# An antibody Fv against a PadR-family regulator

The target is Transcription regulator PadR N-terminal domain-containing protein.

Target sequence: MMNIEEYMKTEITNKLISTPMKLLLIIGLLYEETQEWPGVSEIYTQINRNTHVWYNWQDFFLQQGLIEIKETKSAVGSTKKIVILTEKGRKIYELLKDCMDRLALIENEK

Starting Fv, numbered sequentially along each chain: VH: QVQLVQSGAEVKKPGSSVKVSCKVSGGTFSSYDTNWVRQAPGQGLEWMGRINPRFGKINYAQKFQGRVTITADESTSTAYMELSSLRSEDTAVYYCARSIFFGLIMIWGQGTMVTVSS VL: DIQMTQSPSSLSASVGDRVTITCQASQDIYEFLNWYQHKPGKAPNLLISDASNLQTGVPSRFSGSGSGTHFTFTISSLQPEDIATYYCQHVWKGKHHTFGQGTKLEIK

Predicted complex (target, then binder):
Amino acid sequence: MMNIEEYMKTEITNKLISTPMKLLLIIGLLYEETQEWPGVSEIYTQINRNTHVWYNWQDFFLQQGLIEIKETKSAVGSTKKIVILTEKGRKIYELLKDCMDRLALIENEK
Amino acid sequence: QVQLVQSGAEVKKPGSSVKVSCKVSGGTFSSYDTNWVRQAPGQGLEWMGRINPRFGKINYAQKFQGRVTITADESTSTAYMELSSLRSEDTAVYYCARSIFFGLIMIWGQGTMVTVSS
Amino acid sequence: DIQMTQSPSSLSASVGDRVTITCQASQDIYEFLNWYQHKPGKAPNLLISDASNLQTGVPSRFSGSGSGTHFTFTISSLQPEDIATYYCQHVWKGKHHTFGQGTKLEIK
């Protein structure tokens, strides 16, 4: 079993995978791990709380129709924004995930 | 082509357990969820649960929580569903189905008839 | 769990009729609802994903619409081969993919 941190910290993937690819992977992996679409704060946790990384790419993802941002209520009733992969975003995520899986196999060769 | 082949029909007594297998061939087992859905005679489709083999994430429908166990064996590319404390109401055809990450069910197994009778 | 209520439970219509089936969710599921066709002796067949996205190879007479808690599935001109039971299924939050109870469609 592999968590998101382990999946994203391999040396080859850190150097070869672009920042926007990593962000799309983080959204989909958070959904797969928790079975809920992530809040922006959960994404920040995965990028060492460097919020500039997210905001540099948020508009691009919205403009290309890769994500939607919706407001919902937290368990305690406060409003939070969640990030959802669109159908197009999910298709791209599937391709990126397959690429990452293949890279991980190559990286583990001795 | 990807195929899901399920174990054969079973006749069980009330109070016993059944374990249905679902072997994936012609594709990558760990890349996709395996779902379990049943249909009792004259009834609709009923989702029972899922397993994601990569992350080991398992979810059960609330109705079956405590009676169903879903597992996977990556070495044999096989998923399993075990239902315990069987009752006559559990008589149904049990399906496994492969889904992609966002809940689309793409490929179904042939179904396994489980009959619970005294 | 999110409850899915499907209406009507059965429906009889003539060839060429417009058929409408509705599905109601007990809470907001946004657009994350699928429609399936199920014929006896066959596996269920996915027709529409995410409320309105027609699957490849599915005839254009099938369509879906809606968001939030109310969803509609339509057959614009009923054909004899459309005899089946139709199900909605929510796929919001991935944890519980509840089906509606089904709509049995028959031809007069």

All structures and effects on binding described here are a prediction model's estimates, presumably reasonable but never measured.

## The CDR loops

The first design makes the swap VH Y32K in CDR-H1 and ranks about level with the starting Fv, which remains the working design. Neither the aromatic ring nor the charged lysine yields a reliable placement on the target, so there are no contacts to compare.

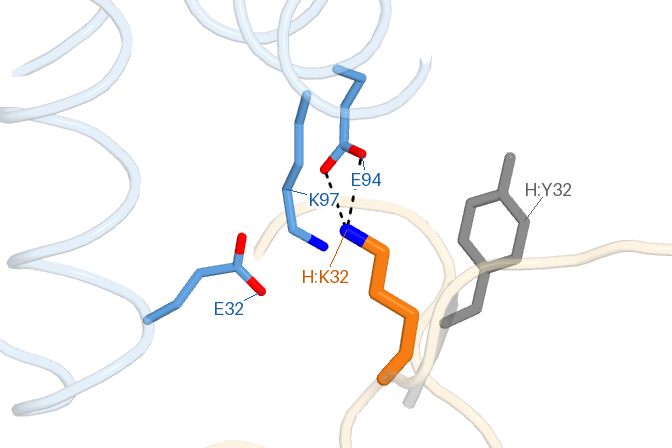
VH Y32K near target E32, E94 and K97, with the old side chain gray, the new one orange and target residues blue. In every panel, a dashed line is a polar contact in that particular model; the text goes by what most predictions agree on, which may be fewer bonds.

Pairing VH F101V in CDR-H3 with VL G94E in CDR-L3 ranks lower. One swap shrinks a hydrophobic side chain, and the other puts an acid in place of a flexible glycine. The binding mode stays uncertain, and either could be responsible.

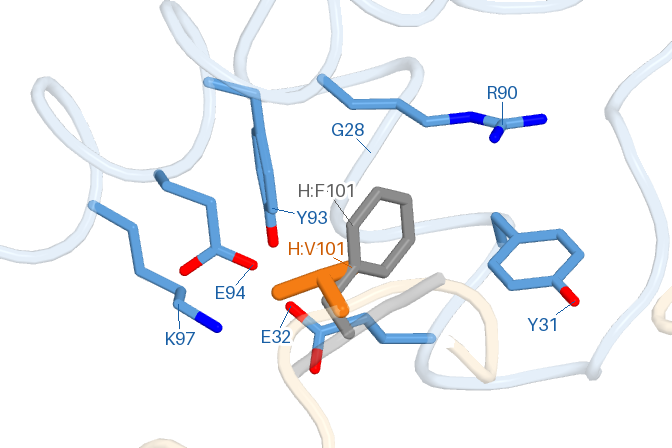
VH F101V with target Y31, R90, Y93 and E94.

A related pair, VH F101L and VL G94D, also ranks below the working design. Leucine keeps more bulk than valine, and aspartate is shorter than glutamate, but the ring and the glycine are again lost together. No dependable contacts explain the drop.

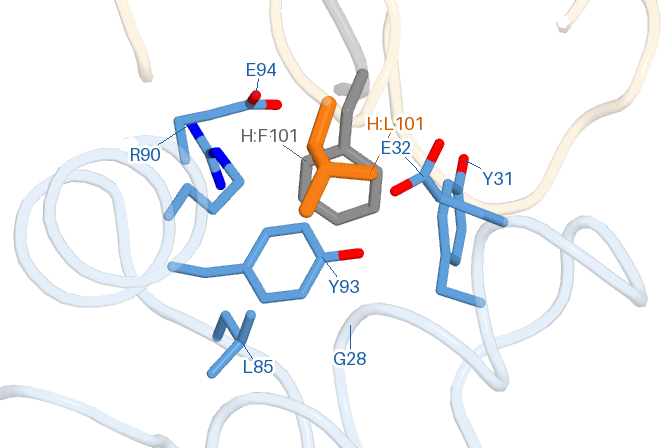
VH F101L with target Y31, L85, R90 and Y93.

With VH S31Q in CDR-H1, the ranking falls. Glutamine is polar like serine but longer. A small residue may suit this position better, though the docking is too uncertain to show why.

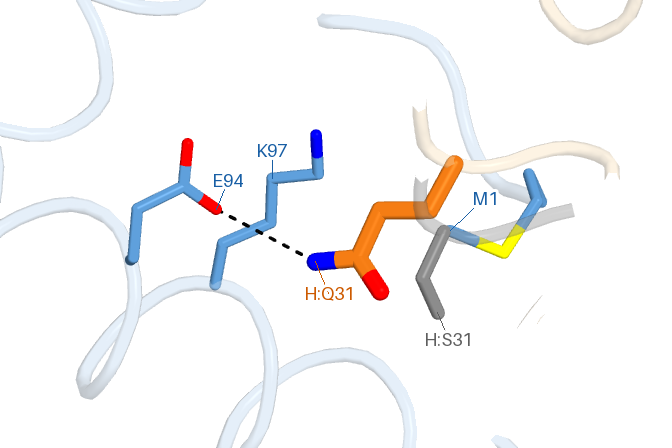
VH S31Q near target M1, E94 and K97.

VH F55L, in CDR-H2, ranks lower too. Leucine preserves hydrophobic character, so the size or flat face of the ring may matter, but neither version settles clearly enough on the target to tell.

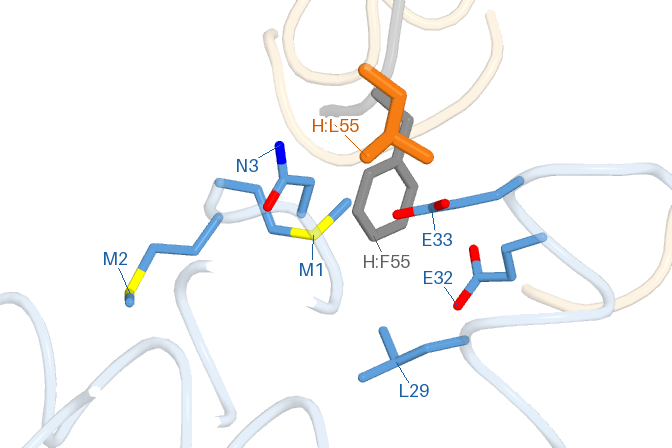
VH F55L near target N3, L29, E32 and E33.

## CDR-H1 and CDR-L1

The design combining VH T28I and VL E31K ranks higher and becomes the working design. The Fv now takes up a credible position. VH I28 lies against the target's helical residues D101, R102 and L105, while VL K31 forms a salt bridge with E68 on a target strand. Isoleucine offers more nonpolar surface than threonine, and lysine complements an acid that glutamate would repel. Both are plausible benefits, but their shares cannot be separated.

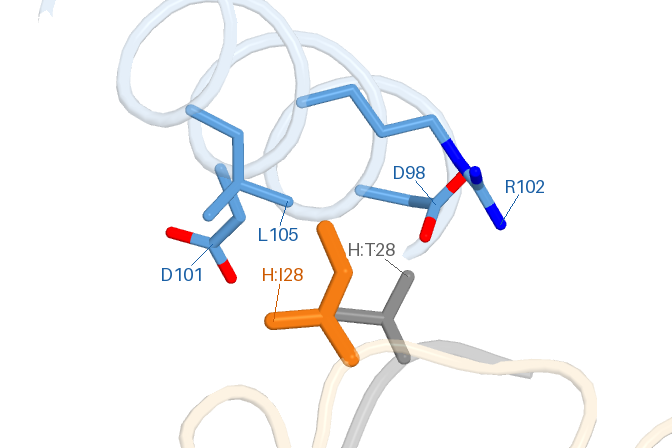
VH T28I with target D101, R102 and L105, the old binder overlaid on the new pose.

Adding VH S31Y lowers the ranking. The serine hydrogen-bonds to target D101 and makes a backbone hydrogen bond with target K97, whereas tyrosine only rests against D101. VH I28 also loses touch with target D101 and L105. The bulky ring probably displaces the loop, at a cost not repaid by separating the like charges of VH D33 and target E32.

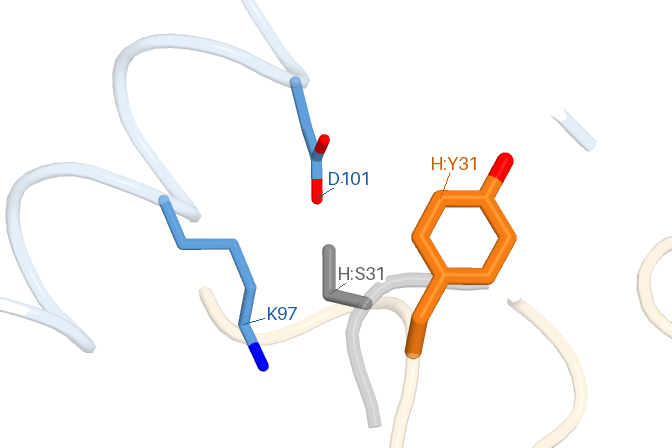
VH S31Y beside target K97 and D101.

VL F32M leaves the ranking essentially unchanged and is not kept. Phenylalanine sits against target I84, while the flexible methionine meets target W37 and R90 instead. Elsewhere, VL D28 gains a salt bridge with target K70, and VL W92 reaches target I82. These new contacts bring no clear net advantage.

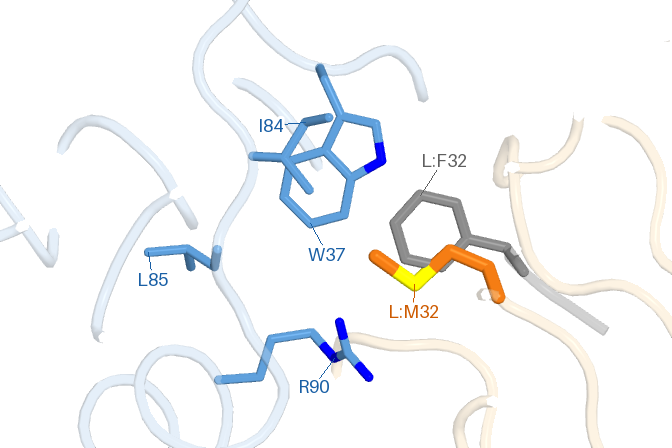
VL F32M among target W37, I84, L85 and R90.

At the same position, VL F32Y ranks on a par with the working design. Tyrosine only grazes target W37, I84, L85 and R90, and VH F101 exchanges contact with target K91 for target E32. The site seems tolerant of several large side chains, and phenylalanine stays.

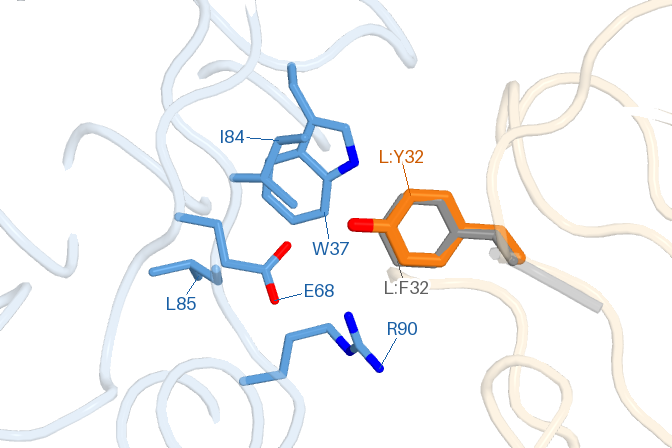
VL F32Y among target W37, E68, I84 and R90.

## CDR-H3

The swap VH F102P ranks higher and is carried forward. Phenylalanine touches target Y31, W37, L85, R90 and Y93, while proline covers a smaller patch at target Y31 and E32. Its neighbours adjust: VH I100 meets target E94, and VH F101 takes over target Y31 and Y93, giving up contact with target K91 and a backbone hydrogen bond to target E94. Proline restricts the backbone and may favor a loop shape that seats the remaining ring better.

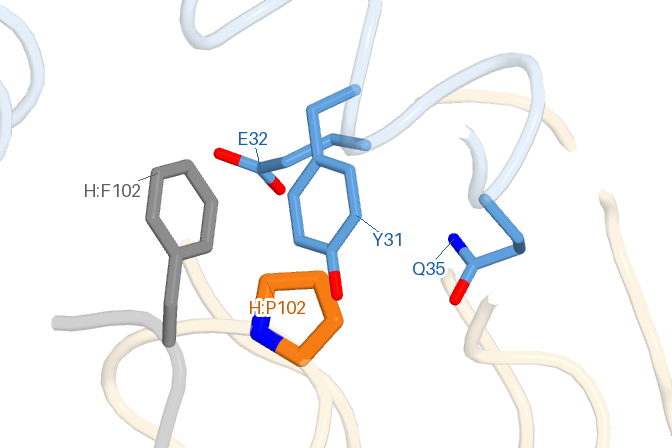
VH F102P with target Y31, E32 and Q35, the old binder overlaid on the new pose.

## CDR-L2 and CDR-H2

VL Q55I makes little difference to the ranking, so the working design stands. Glutamine just brushes target E87, and isoleucine finds no lasting partner. Target R90 loses its salt bridge with VL D50 but gains contact with VH L104, changes that may offset each other.

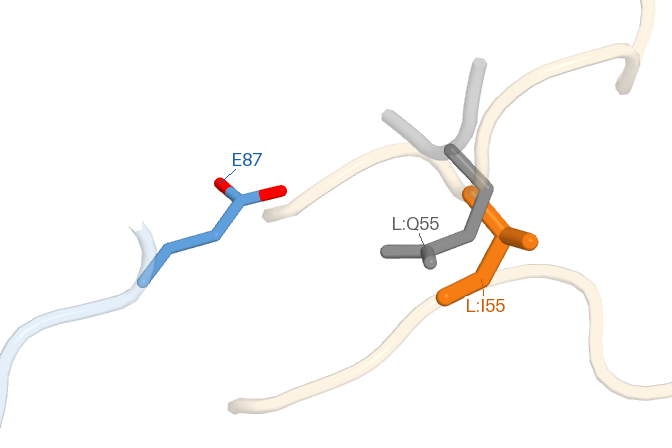
VL Q55I near target E87.

A design carrying VH R54V ranks far lower. The arginine forms a salt bridge with target D101, hydrogen-bonds to target Y7, and lies along target Y7 and K97 despite the lysine's like charge. Valine lacks the reach and polar groups for this role, and the Fv no longer docks reliably. The arginine thus appears to be an anchor.

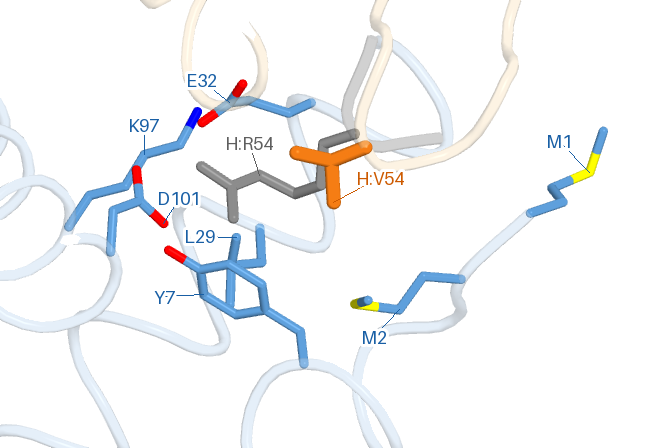
VH R54V with target Y7, K97 and D101.

## CDR-L3 and CDR-H1

VL V91M moves the design higher and is retained. Valine makes only glancing contact with target Y31, whereas the methionine residue forms a backbone hydrogen bond to it. The longer side chain may therefore act indirectly, by adjusting how CDR-L3 presents its main chain.

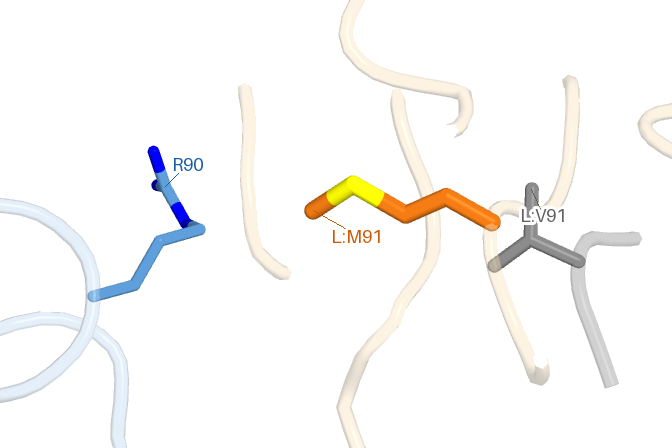
VL V91M near target R90.

VH S30N also ranks higher and joins the working design. Neither serine nor asparagine holds a steady contact with the target, so the contacts do not explain the gain.

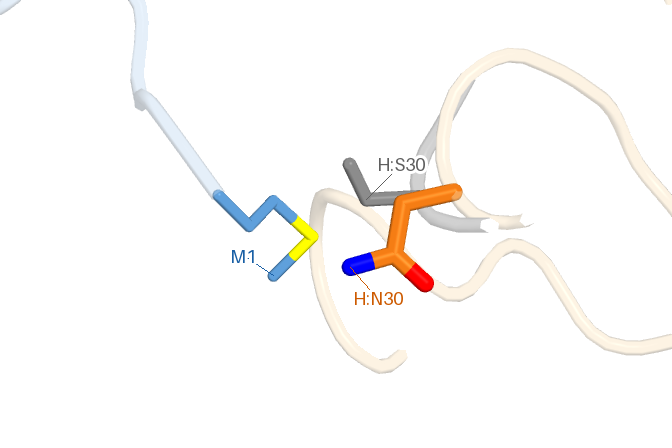
VH S30N near target M1.

## The patches around target L29 and E87

Together, VH F55L and VL N53D rank far below the working design. VH F55 spans target N3, I4, L29, E32 and E33, of which leucine keeps only E32. VL N53 hydrogen-bonds to target E87; aspartate stays in contact but replaces that bond with a close approach of negative charges.

Other links go too: VH I28 to target L105, VH N52 to target E32, and the packing of VH R54 against target K97. New ones, from VH K57 to target E33 and VL D28 to target K70, apparently do not compensate. Both swaps could contribute to the fall.

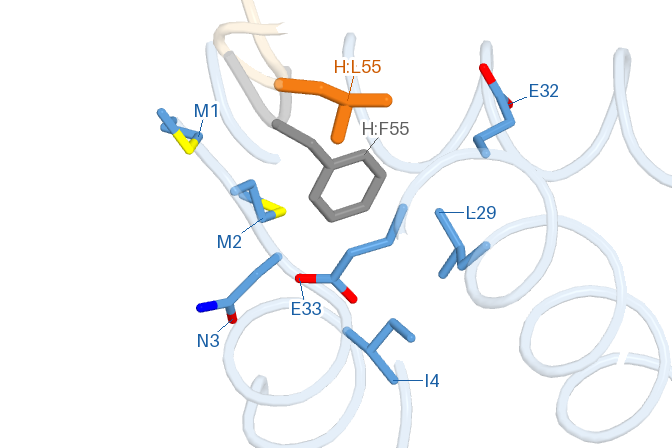
VH F55L with target N3, I4, L29, E32 and E33.

On its own, VH F55V ranks far lower as well. Valine reaches only target E33. VH R54 picks up contact with target M2, including a hydrogen bond to its backbone, while VH F101 loses target E94. This single swap isolates the position and, in line with both leucine designs, suggests that the patch needs the breadth of an aromatic ring.

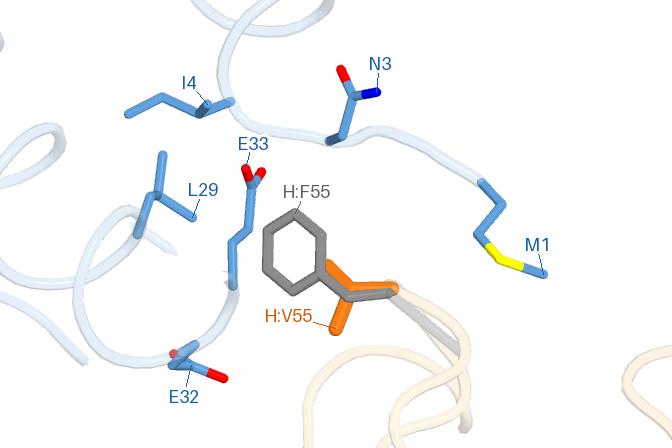
VH F55V with target N3, I4, L29, E32 and E33.

## The whole interface

The best design carries VH T28I, S30N and F102P with VL E31K and V91M. It ranks far higher than the start, and its interface is predicted with moderate confidence.

Its sequence: VH: QVQLVQSGAEVKKPGSSVKVSCKVSGGIFNSYDTNWVRQAPGQGLEWMGRINPRFGKINYAQKFQGRVTITADESTSTAYMELSSLRSEDTAVYYCARSIFPGLIMIWGQGTMVTVSS VL: DIQMTQSPSSLSASVGDRVTITCQASQDIYKFLNWYQHKPGKAPNLLISDASNLQTGVPSRFSGSGSGTHFTFTISSLQPEDIATYYCQHMWKGKHHTFGQGTKLEIK

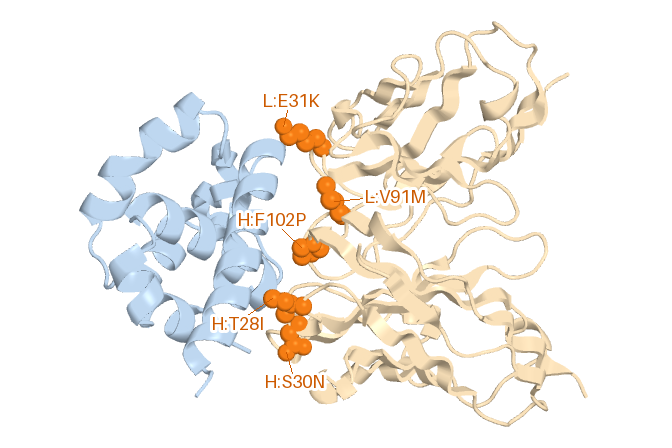
The final complex, with the target pale blue, the binder pale orange and side chains that differ from the start as orange spheres.

The predictions favor aromatic rings on two target patches: VH F55 over target N3, I4, L29, E32 and E33, and VH F101 against target Y31, W37, R90, Y93 and E94. Beside the latter, proline is preferred to a second phenylalanine at VH 102. Around target D101, they favor a long, positive arginine at VH 54, a small hydrogen-bonding serine at VH 31 and a nonpolar isoleucine at VH 28.

On the light chain, the favored design complements the target's charges. VL K31 pairs with target E68, VL K93 with target E36 and VL D50 with target R90, while neutral VL N53 hydrogen-bonds to target E87. VL M91 and G94 make backbone hydrogen bonds to target Y31. Support for VL K31 and VH I28 is joint, and VH N30 is preferred for no evident reason. VL 32 and VL 55 tolerate the swaps tried.

For predicted binding, the changes to avoid are shrinking VH R54 or F55 and enlarging VH S31. Smaller residues at VH 101 and acids at VL 53 or VL 94 also look unfavorable, although they appear only in paired swaps.